# A nanobody at a monooxygenase surface, mutation by mutation

The starting design is a 124-residue nanobody that sets all three binding loops (CDRs), and part of its framework, against the antibiotic biosynthesis monooxygenase of Wenzhouxiangella sp. XN24.

Target sequence: MFGLLGKIIALHGKREALARVLIDGVGGMPGCLSYIVAYDLQDEDALWVTEVWENKESHEASLSVPSVQDAISEGRSLIWTFGERFETTPVGGTVSARLRKAIRKDGPGETAVPMFTPR

Starting binder: QVQLVESGGGLVQTGDSLRLSCAASGRTFDILVMGWFRQAPGKERELVAAINVIAGVTYYADFAKGRFTISRDNAKNMLYLRMSSLKPEDTAVYYCAALTMRVTSRGLEIYDYWGQGTQVTVSS

Predicted structure:
């Protein structure tokens, strides 16, 4: 199994639109076992994407699919910058296909992030 | 591949203004964000200002607000930082930086590019 964990900073006011593009455009791809988009609790413009794929090759193959490329291109117009990104090896857990779109905004303040983001 | 070349640094006096320039070349259509960082001796590199190339939206560090202006000439692939009311604490090496986003057959590629830096020295 191949895992990804990444932070994306949306343009101000565009986080919900970006989340919708990502969920609709990527989450249903062959070999995708889990695709969860979550709002950052401290930065109202930030979201996190956690992904689990059968293997790295199925993730790479999804990026070549025209509908995924279209979603990424649309998403690009909604993104301010990228934050931290980690590749992982998932070792276990549970996943439900009943995950619903969650729109929640909690918490004050920001955590420090890499390049082009406020501390 | 993107190349960034800064210019416009130098020695100035407190209260002076200075404009830094950064020429971008190569695969510039992949650029998502450009910005300026600075590093004083013995300090960590810090973000000064940034601009999203697509939306034209800007960000300024608190110390830069009201004194510095970031701008971009898309036709020339030039990034600028106009610095006014300069202080000795603005003395640093200033770096141009760019973040690119590209989708290829091998995956989503996100890369950071850095210029070599230009020295700004503000004397009292």
């Amino acid at each position: 199994m191949f895992g990804l964990l990444g932070k994306i900073i949306a343009l101000h006011g565009k986080r919900e639109a970006l989340a919708r593009v990502l969920i609709d455009g990527v989450g249903g791809m062959p070999g995708c076992l889990s695709y969860i988009v979550a709002y950052d609790l401290q930065d109202e413009d930030a979201l996190w994407v956690t992904e689990v794929w059968e293997n790295k090759e199925s993730h790479e193959a999804s990026l070549s699919v025209p509908s995924v490329q279209d979603a990424i291109s649309e998403g690009r117009s909604l993104i301010w910058t990228f934050g931290e990104r980690f590749e992982t090896t998932p070792v276990g857990g549970t996943v439900s296909a009943r995950l619903r779109k969650a729109i929640r905004k909690d918490g004050p303040g920001e955590t420090a992030v890499p390049m082009f983001t406020p501390r | 591949q993107v190349q960034l070349v800064e210019s416009g640094g130098g020695l100035v006096q407190t209260g002076d203004s200075l404009r830094l320039s950064c020429a971008a070349s190569g695969r510039t259509f992949d650029i998502l964000v450009m910005g300026w960082f600075r590093q004083a001796p013995g300090k960590e590199r810090e973000l000064v200002a940034a601009i999203n190339v697509i939306a034209g939206v800007t960000y300024y560090a608190d110390f830069a607000k009201g004194r510095f202006t970031i701008s971009r000439d898309n036709a020339k692939n030039m990034l600028y930082l106009r610095m006014s009311s300069l202080k000795p604490e603005d003395t640093a090496v200033y770096y141009c930086a760019a973040l690119t986003m590209r989708v290829t057959s091998r995956g989503l590629e996100i890369y950071d590019y850095w210029g070599q830096g230009t020295q700004v020295t503000v004397s009292s």

Numbering runs sequentially along each chain, without an antibody scheme. CDR1 meets target Arg76, Thr81 and Phe82, CDR2 gathers around target Leu11 and Trp80, and CDR3 extends to Ile72 on a target helix. Framework side chains lie against target Met115 and Phe116.

Every binding verdict, like every structure, comes from prediction rather than measurement. Each variant mutates the parent sequence, meaning the best binder so far.

## Variant 1

Leu32 to Pro and Leu99 to Asp replace leucines resting on target Phe82 and Phe116, respectively. This variant is predicted to bind far worse, and no reliable pose emerges. Proline may distort CDR1 and aspartate may bury a charge, but their effects cannot be separated.

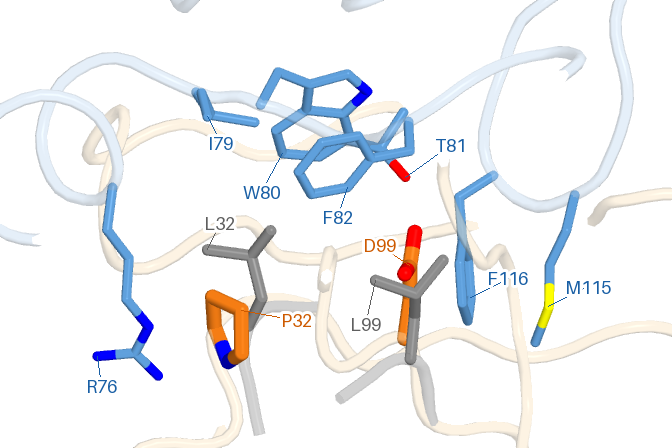
Leu32 to Pro and Leu99 to Asp are overlaid on the parent pose near target Phe82 and Phe116, with old side chains gray, new ones orange and target residues blue. In every panel, a dashed line is a polar contact in that particular model; a bond that most other predictions lack is treated as absent in the text.

## Variant 2

Met34 to Gln changes a CDR1 residue that only grazes target Phe116. Relative to the parent sequence, it gives a roughly equivalent predicted binder and is not kept. Glutamine makes the same marginal contact, suggesting that little binding depends on it.

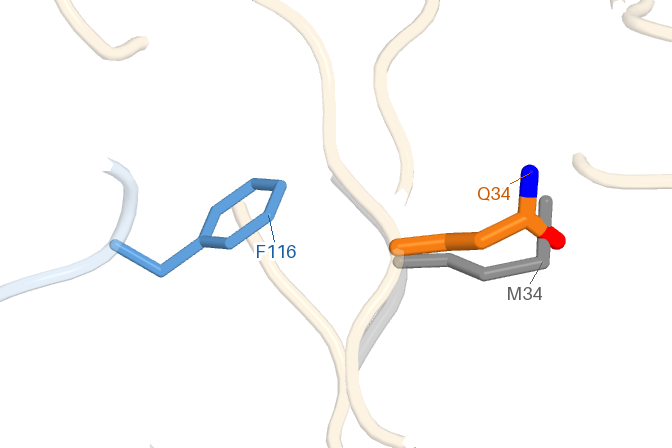
Met34 to Gln is shown beside target Phe116.

## Variant 3

Leu32 to Phe, Ala50 to Leu and Leu108 to Tyr enlarge a residue in each loop. Leu32 contacts target Phe82, Ala50 meets target Trp80 and Phe116, and Leu108 skims target Leu63. The mutations severely compromise predicted affinity, leaving the binder's placement uncertain. Crowding is plausible, though at which site is unknown.

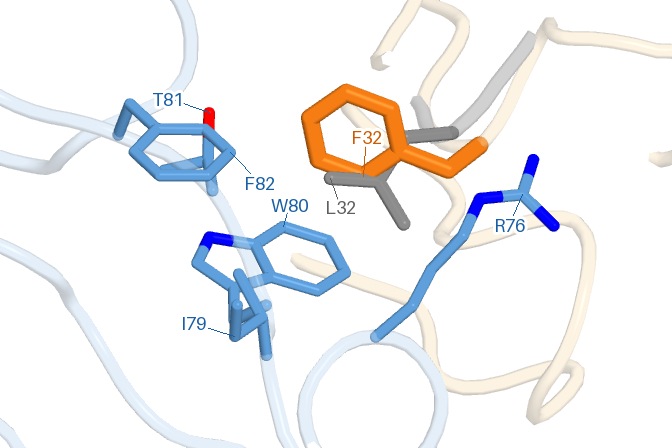
Leu32 to Phe is overlaid on the parent pose near target Arg76 and Phe82.

## Variant 4

Leu32 to Ser puts a small polar group where leucine meets target Phe82. Modelled binding is far worse, with no dependable pose. This lone mutation suggests that position 32 needs nonpolar bulk, either to cover the target or to support CDR1.

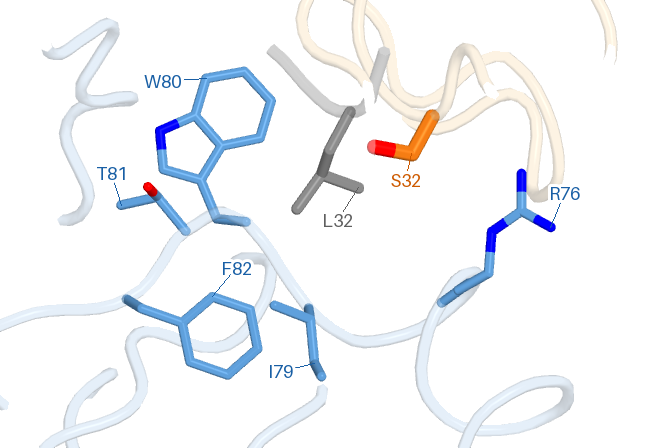
Leu32 to Ser appears with target Arg76, Ile79 and Phe82.

## Variant 5

Asn52 to Asp alters a CDR2 residue that touches target Leu11 and Trp80 and hydrogen-bonds to the target backbone at Ile79 and Trp80. It makes a much poorer predicted binder, which cannot be placed reliably. Aspartate has nearly the same shape but no side-chain hydrogen to donate, so it probably sets a negative charge against backbone carbonyl oxygens.

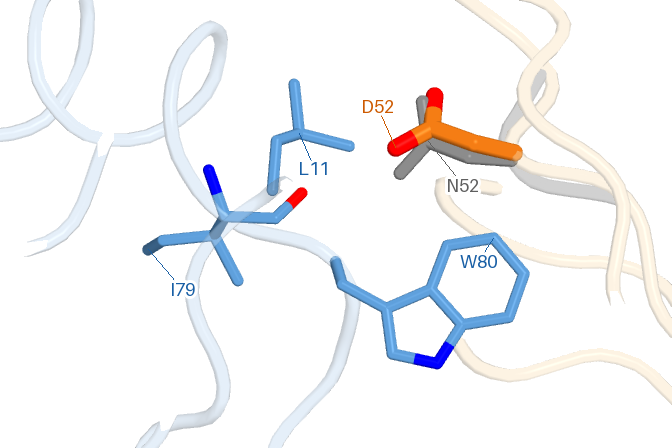
Asn52 to Asp is overlaid on the parent pose beside target Leu11, Ile79 and Trp80.

## Variant 6

Asn52 to His puts a ring at that same contact with the target backbone. The mutation boosts predicted affinity and joins the parent sequence.

Histidine lies against target Leu11, Ser77 and Trp80 and hydrogen-bonds to the backbone of target Arg76 and Ile79. It likely suits the site because it still donates hydrogen bonds while reaching farther. Among other adjustments, binder Leu32 shifts from target Phe82 to Arg76, and binder Val33 gains target Trp80.

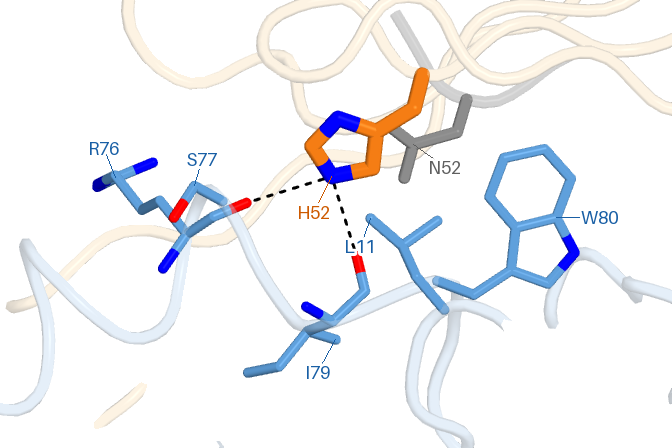
Asn52 to His is shown among target Leu11, Arg76, Ser77, Ile79 and Trp80.

## Variant 7

Tyr59 to Gln, Leu99 to Asn and Met101 to Arg all increase polarity. Tyr59 touches target Trp80 and Val113, Leu99 target Thr81 and Phe116, and Met101 target Arg76 and Phe82. The variant is computed to bind far worse and lacks a trustworthy pose. Lost hydrophobic packing may contribute, as may repulsion between the new arginine and target Arg76.

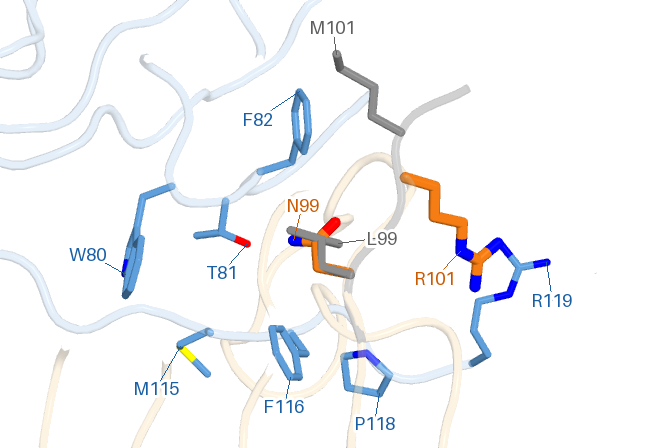
Met101 to Arg and Leu99 to Asn are overlaid on the parent pose near target Thr81, Phe82 and Phe116.

## Variant 8

Phe29 to Ser, Gly107 to Lys and Tyr111 to Asn affect peripheral residues. Phe29 now only brushes target Arg76, Gly107 grazes target Leu63, and Tyr111 has no consistent partner. Together the mutations make a better predicted binder, and all three are carried forward.

Ser29 forms a backbone hydrogen bond with target Arg76, while the other two gain no contacts. That bond may help, but no single mutation can take the credit.

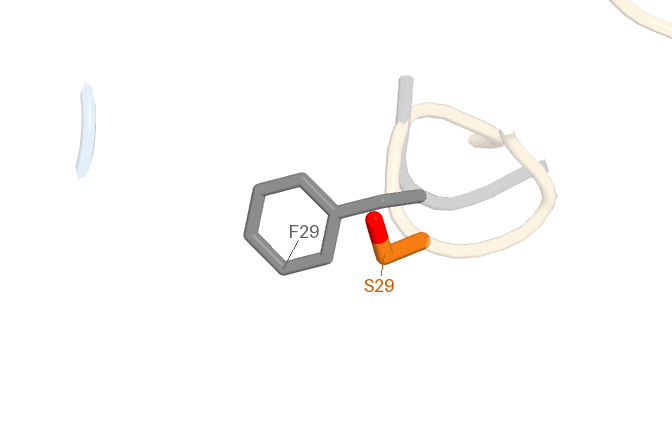
Phe29 to Ser is shown with no target residue near enough to draw.

## Variant 9

Asp30 to Ala changes a residue with a backbone hydrogen bond to target Arg76, and Leu108 to Val shortens one resting on target Ile72. The pair leaves predicted affinity about level and is not adopted. Both contacts fade, perhaps offset by a backbone hydrogen bond from Val108 to target Arg85 and a salt bridge from binder Arg106 to target Glu60.

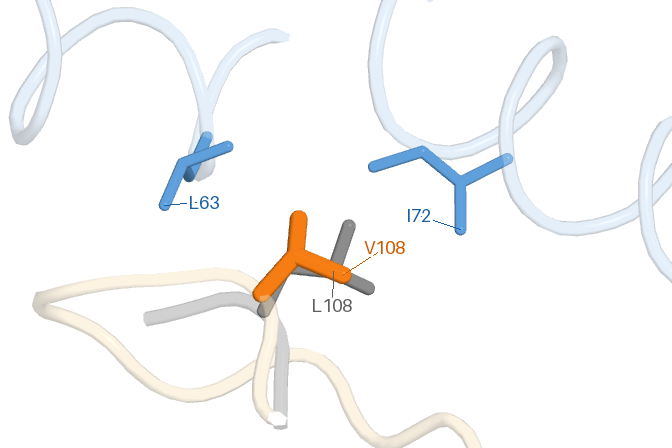
Leu108 to Val appears with target Leu63 and Ile72.

## Variant 10

Asp30 to Ser and Arg106 to Ser remove charged residues contacting target Arg76 and Glu60, respectively. Expected binding is essentially no different, so the parent sequence stays. Both serines make only glancing contact, suggesting that neither charge is essential.

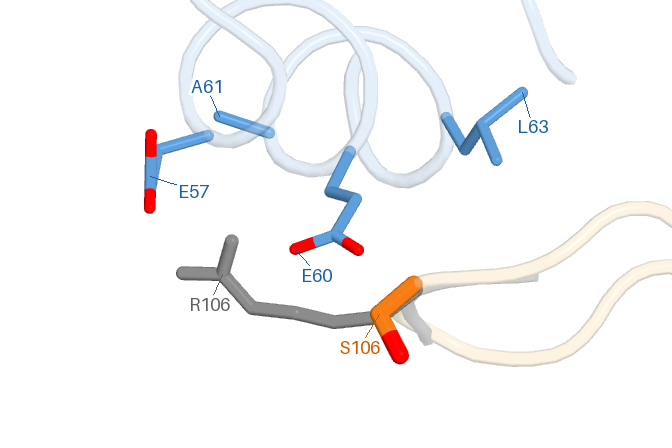
Arg106 to Ser is shown near target Glu60 and Leu63.

## Variant 11

Ile54 to Trp, Ala98 to Met and Val103 to Trp add bulk. Ile54 lies on target Arg76 and Ser77, Val103 meets target Ile72, and Ala98 has no stable target contact. The result is a far poorer predicted binder with no convincing pose. Either tryptophan could crowd the target helix, or methionine could disturb the base of CDR3.

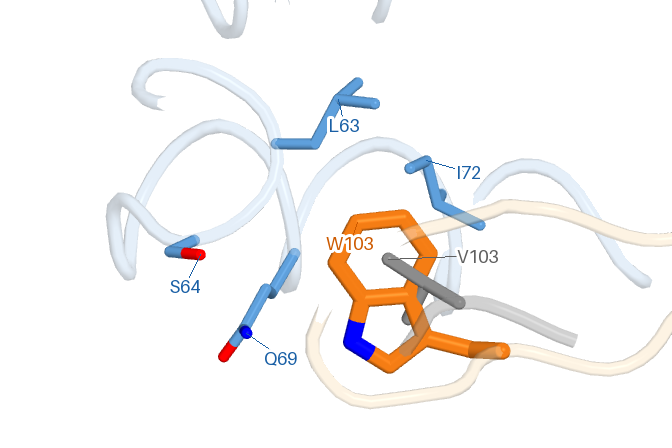
Val103 to Trp appears with target Leu63, Gln69 and Ile72.

## Variant 12

His52 to Thr, Val57 to Leu and Leu99 to Val alter, respectively, the link to the target backbone and the contacts with target Leu11 and Thr81. They sharply compromise modelled affinity, and the pose is unresolved. Threonine may be too short to replace histidine's hydrogen bonds, although the other mutations could also be responsible.

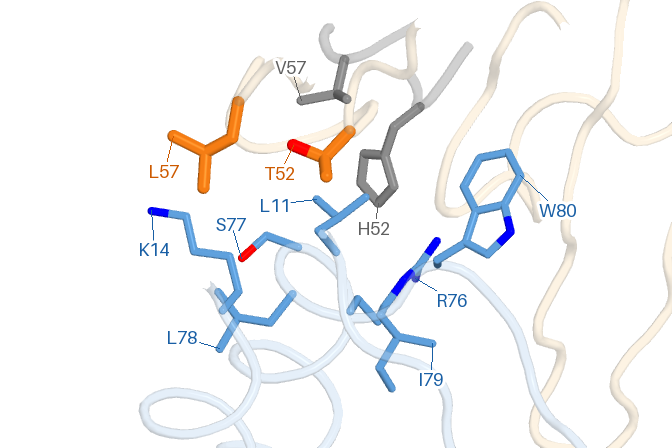
His52 to Thr and Val57 to Leu are shown near target Leu11, Arg76, Ile79 and Trp80.

## Variant 13

Asp30 to Trp, Met101 to Val and Ser105 to Val change residues that make backbone hydrogen bonds, the first two with target Arg76 and the third with target Ser64. Met101 also nestles among target Ile72, Arg76 and Phe82. This variant is predicted to bind far worse.

Both valines keep their hydrogen bonds and binder Arg106 gains a salt bridge to target Glu60. However, Trp30 only skims target Arg76, and Val101 packs against target Phe82 alone. Losing methionine's reach from helix to strand is a plausible cause, though it is not isolated.

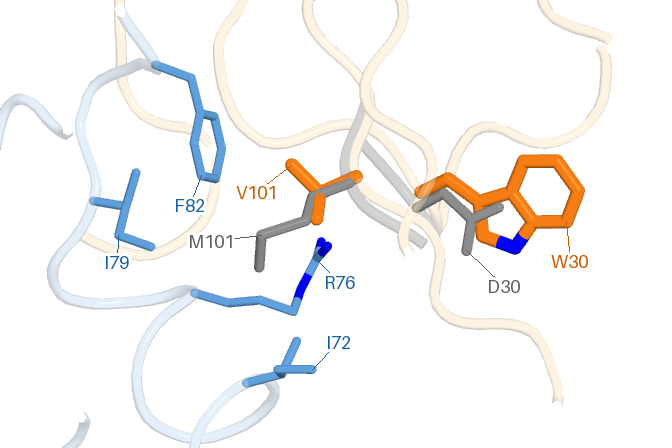
Met101 to Val and Asp30 to Trp appear with target Ile72, Arg76 and Phe82.

## Variant 14

Ser29 to Phe and Lys107 to Gly restore starting residues beside target Arg76 and Leu63, while Val33 to Ala trims a contact with target Trp80. They make a poorer predicted binder than the parent sequence.

Contacts at positions 29 and 107 are unchanged, so the backbone bond at 29 does not require serine. Ala33 meets target Met115 instead of Trp80, and binder Ala97 gains target Phe116. Reduced coverage of the tryptophan may matter, but so may the reversions.

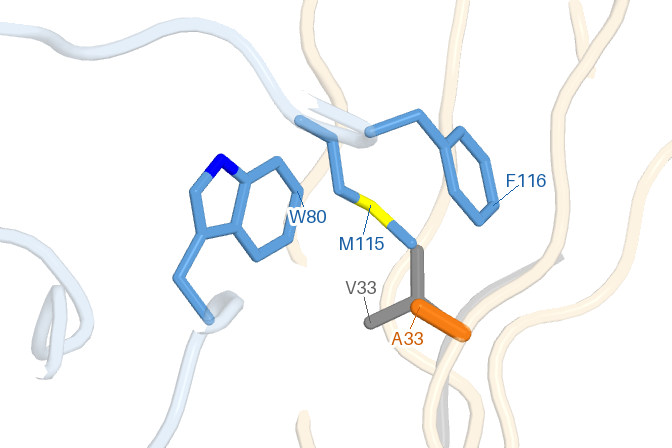
Val33 to Ala is shown with target Trp80, Met115 and Phe116.

## Variant 15

Val103 to Leu extends a side chain touching target Ile72, and Asp112 to Arg reverses the charge of one that currently lacks a steady partner. The mutations boost predicted affinity, and both enter the parent sequence.

Leu103 reaches target Leu63, Gln69 and Ile72. Arg112 hydrogen-bonds to the backbone of target Phe82 and Thr117 and lies along target Pro118 and Arg119. Elsewhere, binder Arg106 pairs with target Glu60, while binder Asp30 loses its bond to target Arg76. Leucine probably fills spare room and arginine brings hydrogen-bond donors within reach, though their shares are unknown.

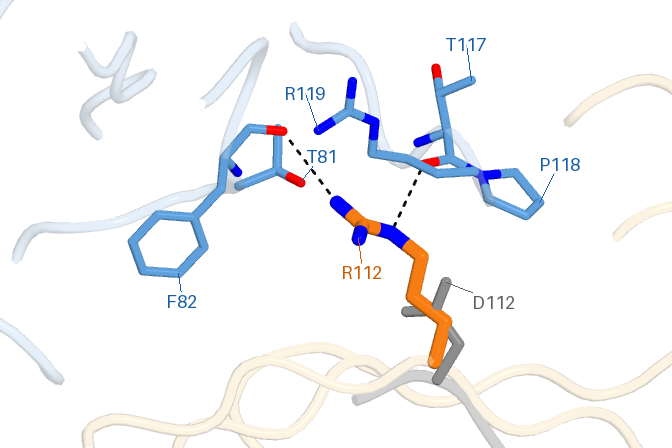
Asp112 to Arg appears with target Phe82, Thr117, Pro118 and Arg119.

## Variant 16

His52 to Gln replaces the ring bonded to the backbone of target Arg76 and Ile79. Computed binding is about the same, and histidine stays. Glutamine preserves both bonds, although contact with target Ser77 and several binder contacts with target Phe116 disappear. This suggests that a donor of suitable length matters more than the ring.

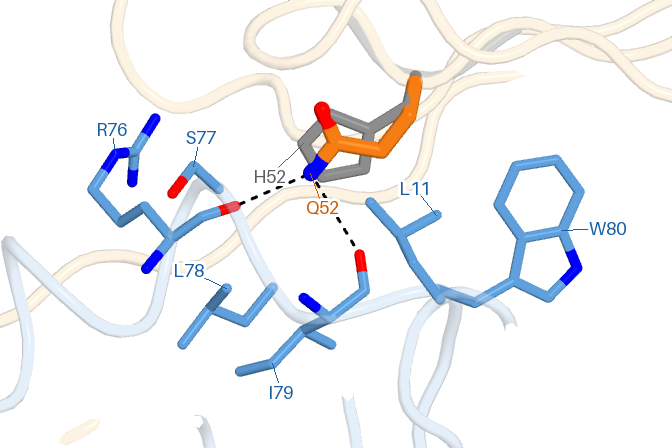
His52 to Gln is shown among target Leu11, Arg76, Ile79 and Trp80.

## Variant 17

Tyr59 to Arg changes a residue lying on target Trp80 and Val113, and Ser105 to Tyr one that brushes target Glu60, Leu63 and Ser64. They give a roughly equivalent predicted binder and are not kept. Arg59 retains target Trp80, while Tyr105 makes no lasting contact. Arginine's long side chain and flat tip may substitute for the aromatic ring.

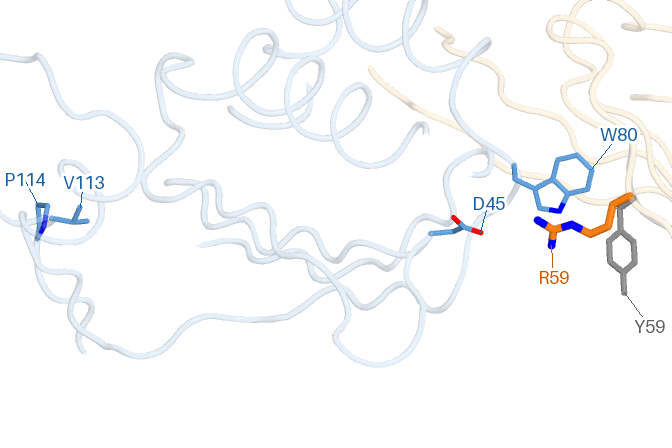
Tyr59 to Arg appears with target Trp80 and Val113.

## The resulting design

Variant 15 is the best overall, with a confidently modelled interface and far better predicted binding than the start. It carries Phe29 to Ser, Asn52 to His, Val103 to Leu, Gly107 to Lys, Tyr111 to Asn and Asp112 to Arg.

Final binder: QVQLVESGGGLVQTGDSLRLSCAASGRTSDILVMGWFRQAPGKERELVAAIHVIAGVTYYADFAKGRFTISRDNAKNMLYLRMSSLKPEDTAVYYCAALTMRLTSRKLEINRYWGQGTQVTVSS

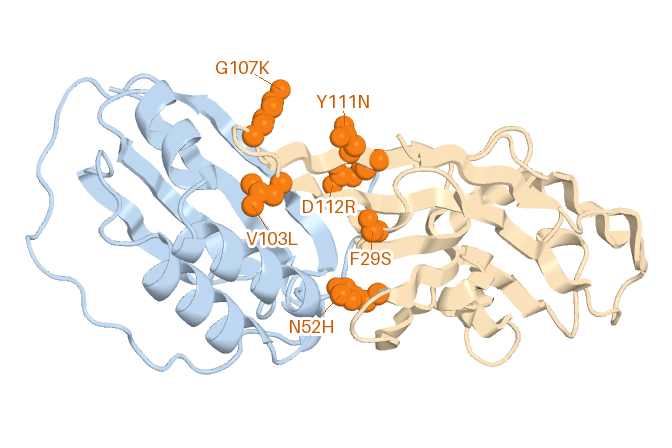
The whole final complex shows the target in pale blue, the binder in pale orange and side chains that differ from the start as orange spheres.

## What this target wants

The predictions favor hydrogen-bond donors that reach the target backbone: histidine or glutamine at binder position 52, and probably arginine at 112. Around them, they favor moderately sized nonpolar side chains. Binder Leu32 covers target Arg76 and Ile79, Val33 and Ala50 meet target Trp80, and Leu99 contacts target Thr81 and Phe116. Binder Met101 spans target Ile72 and Phe82, while Leu103 fits by target Leu63 and Ile72. Of these nonpolar positions, only 32 is tested alone. Binder positions 34, 59 and 106 appear more tolerant.

The clearest things to avoid are aspartate at 52 and serine at 32. The combined mutations also argue, less specifically, against polar residues at 99, shorter ones at 33 or 101, and much bulkier ones at 50, 54 or 103.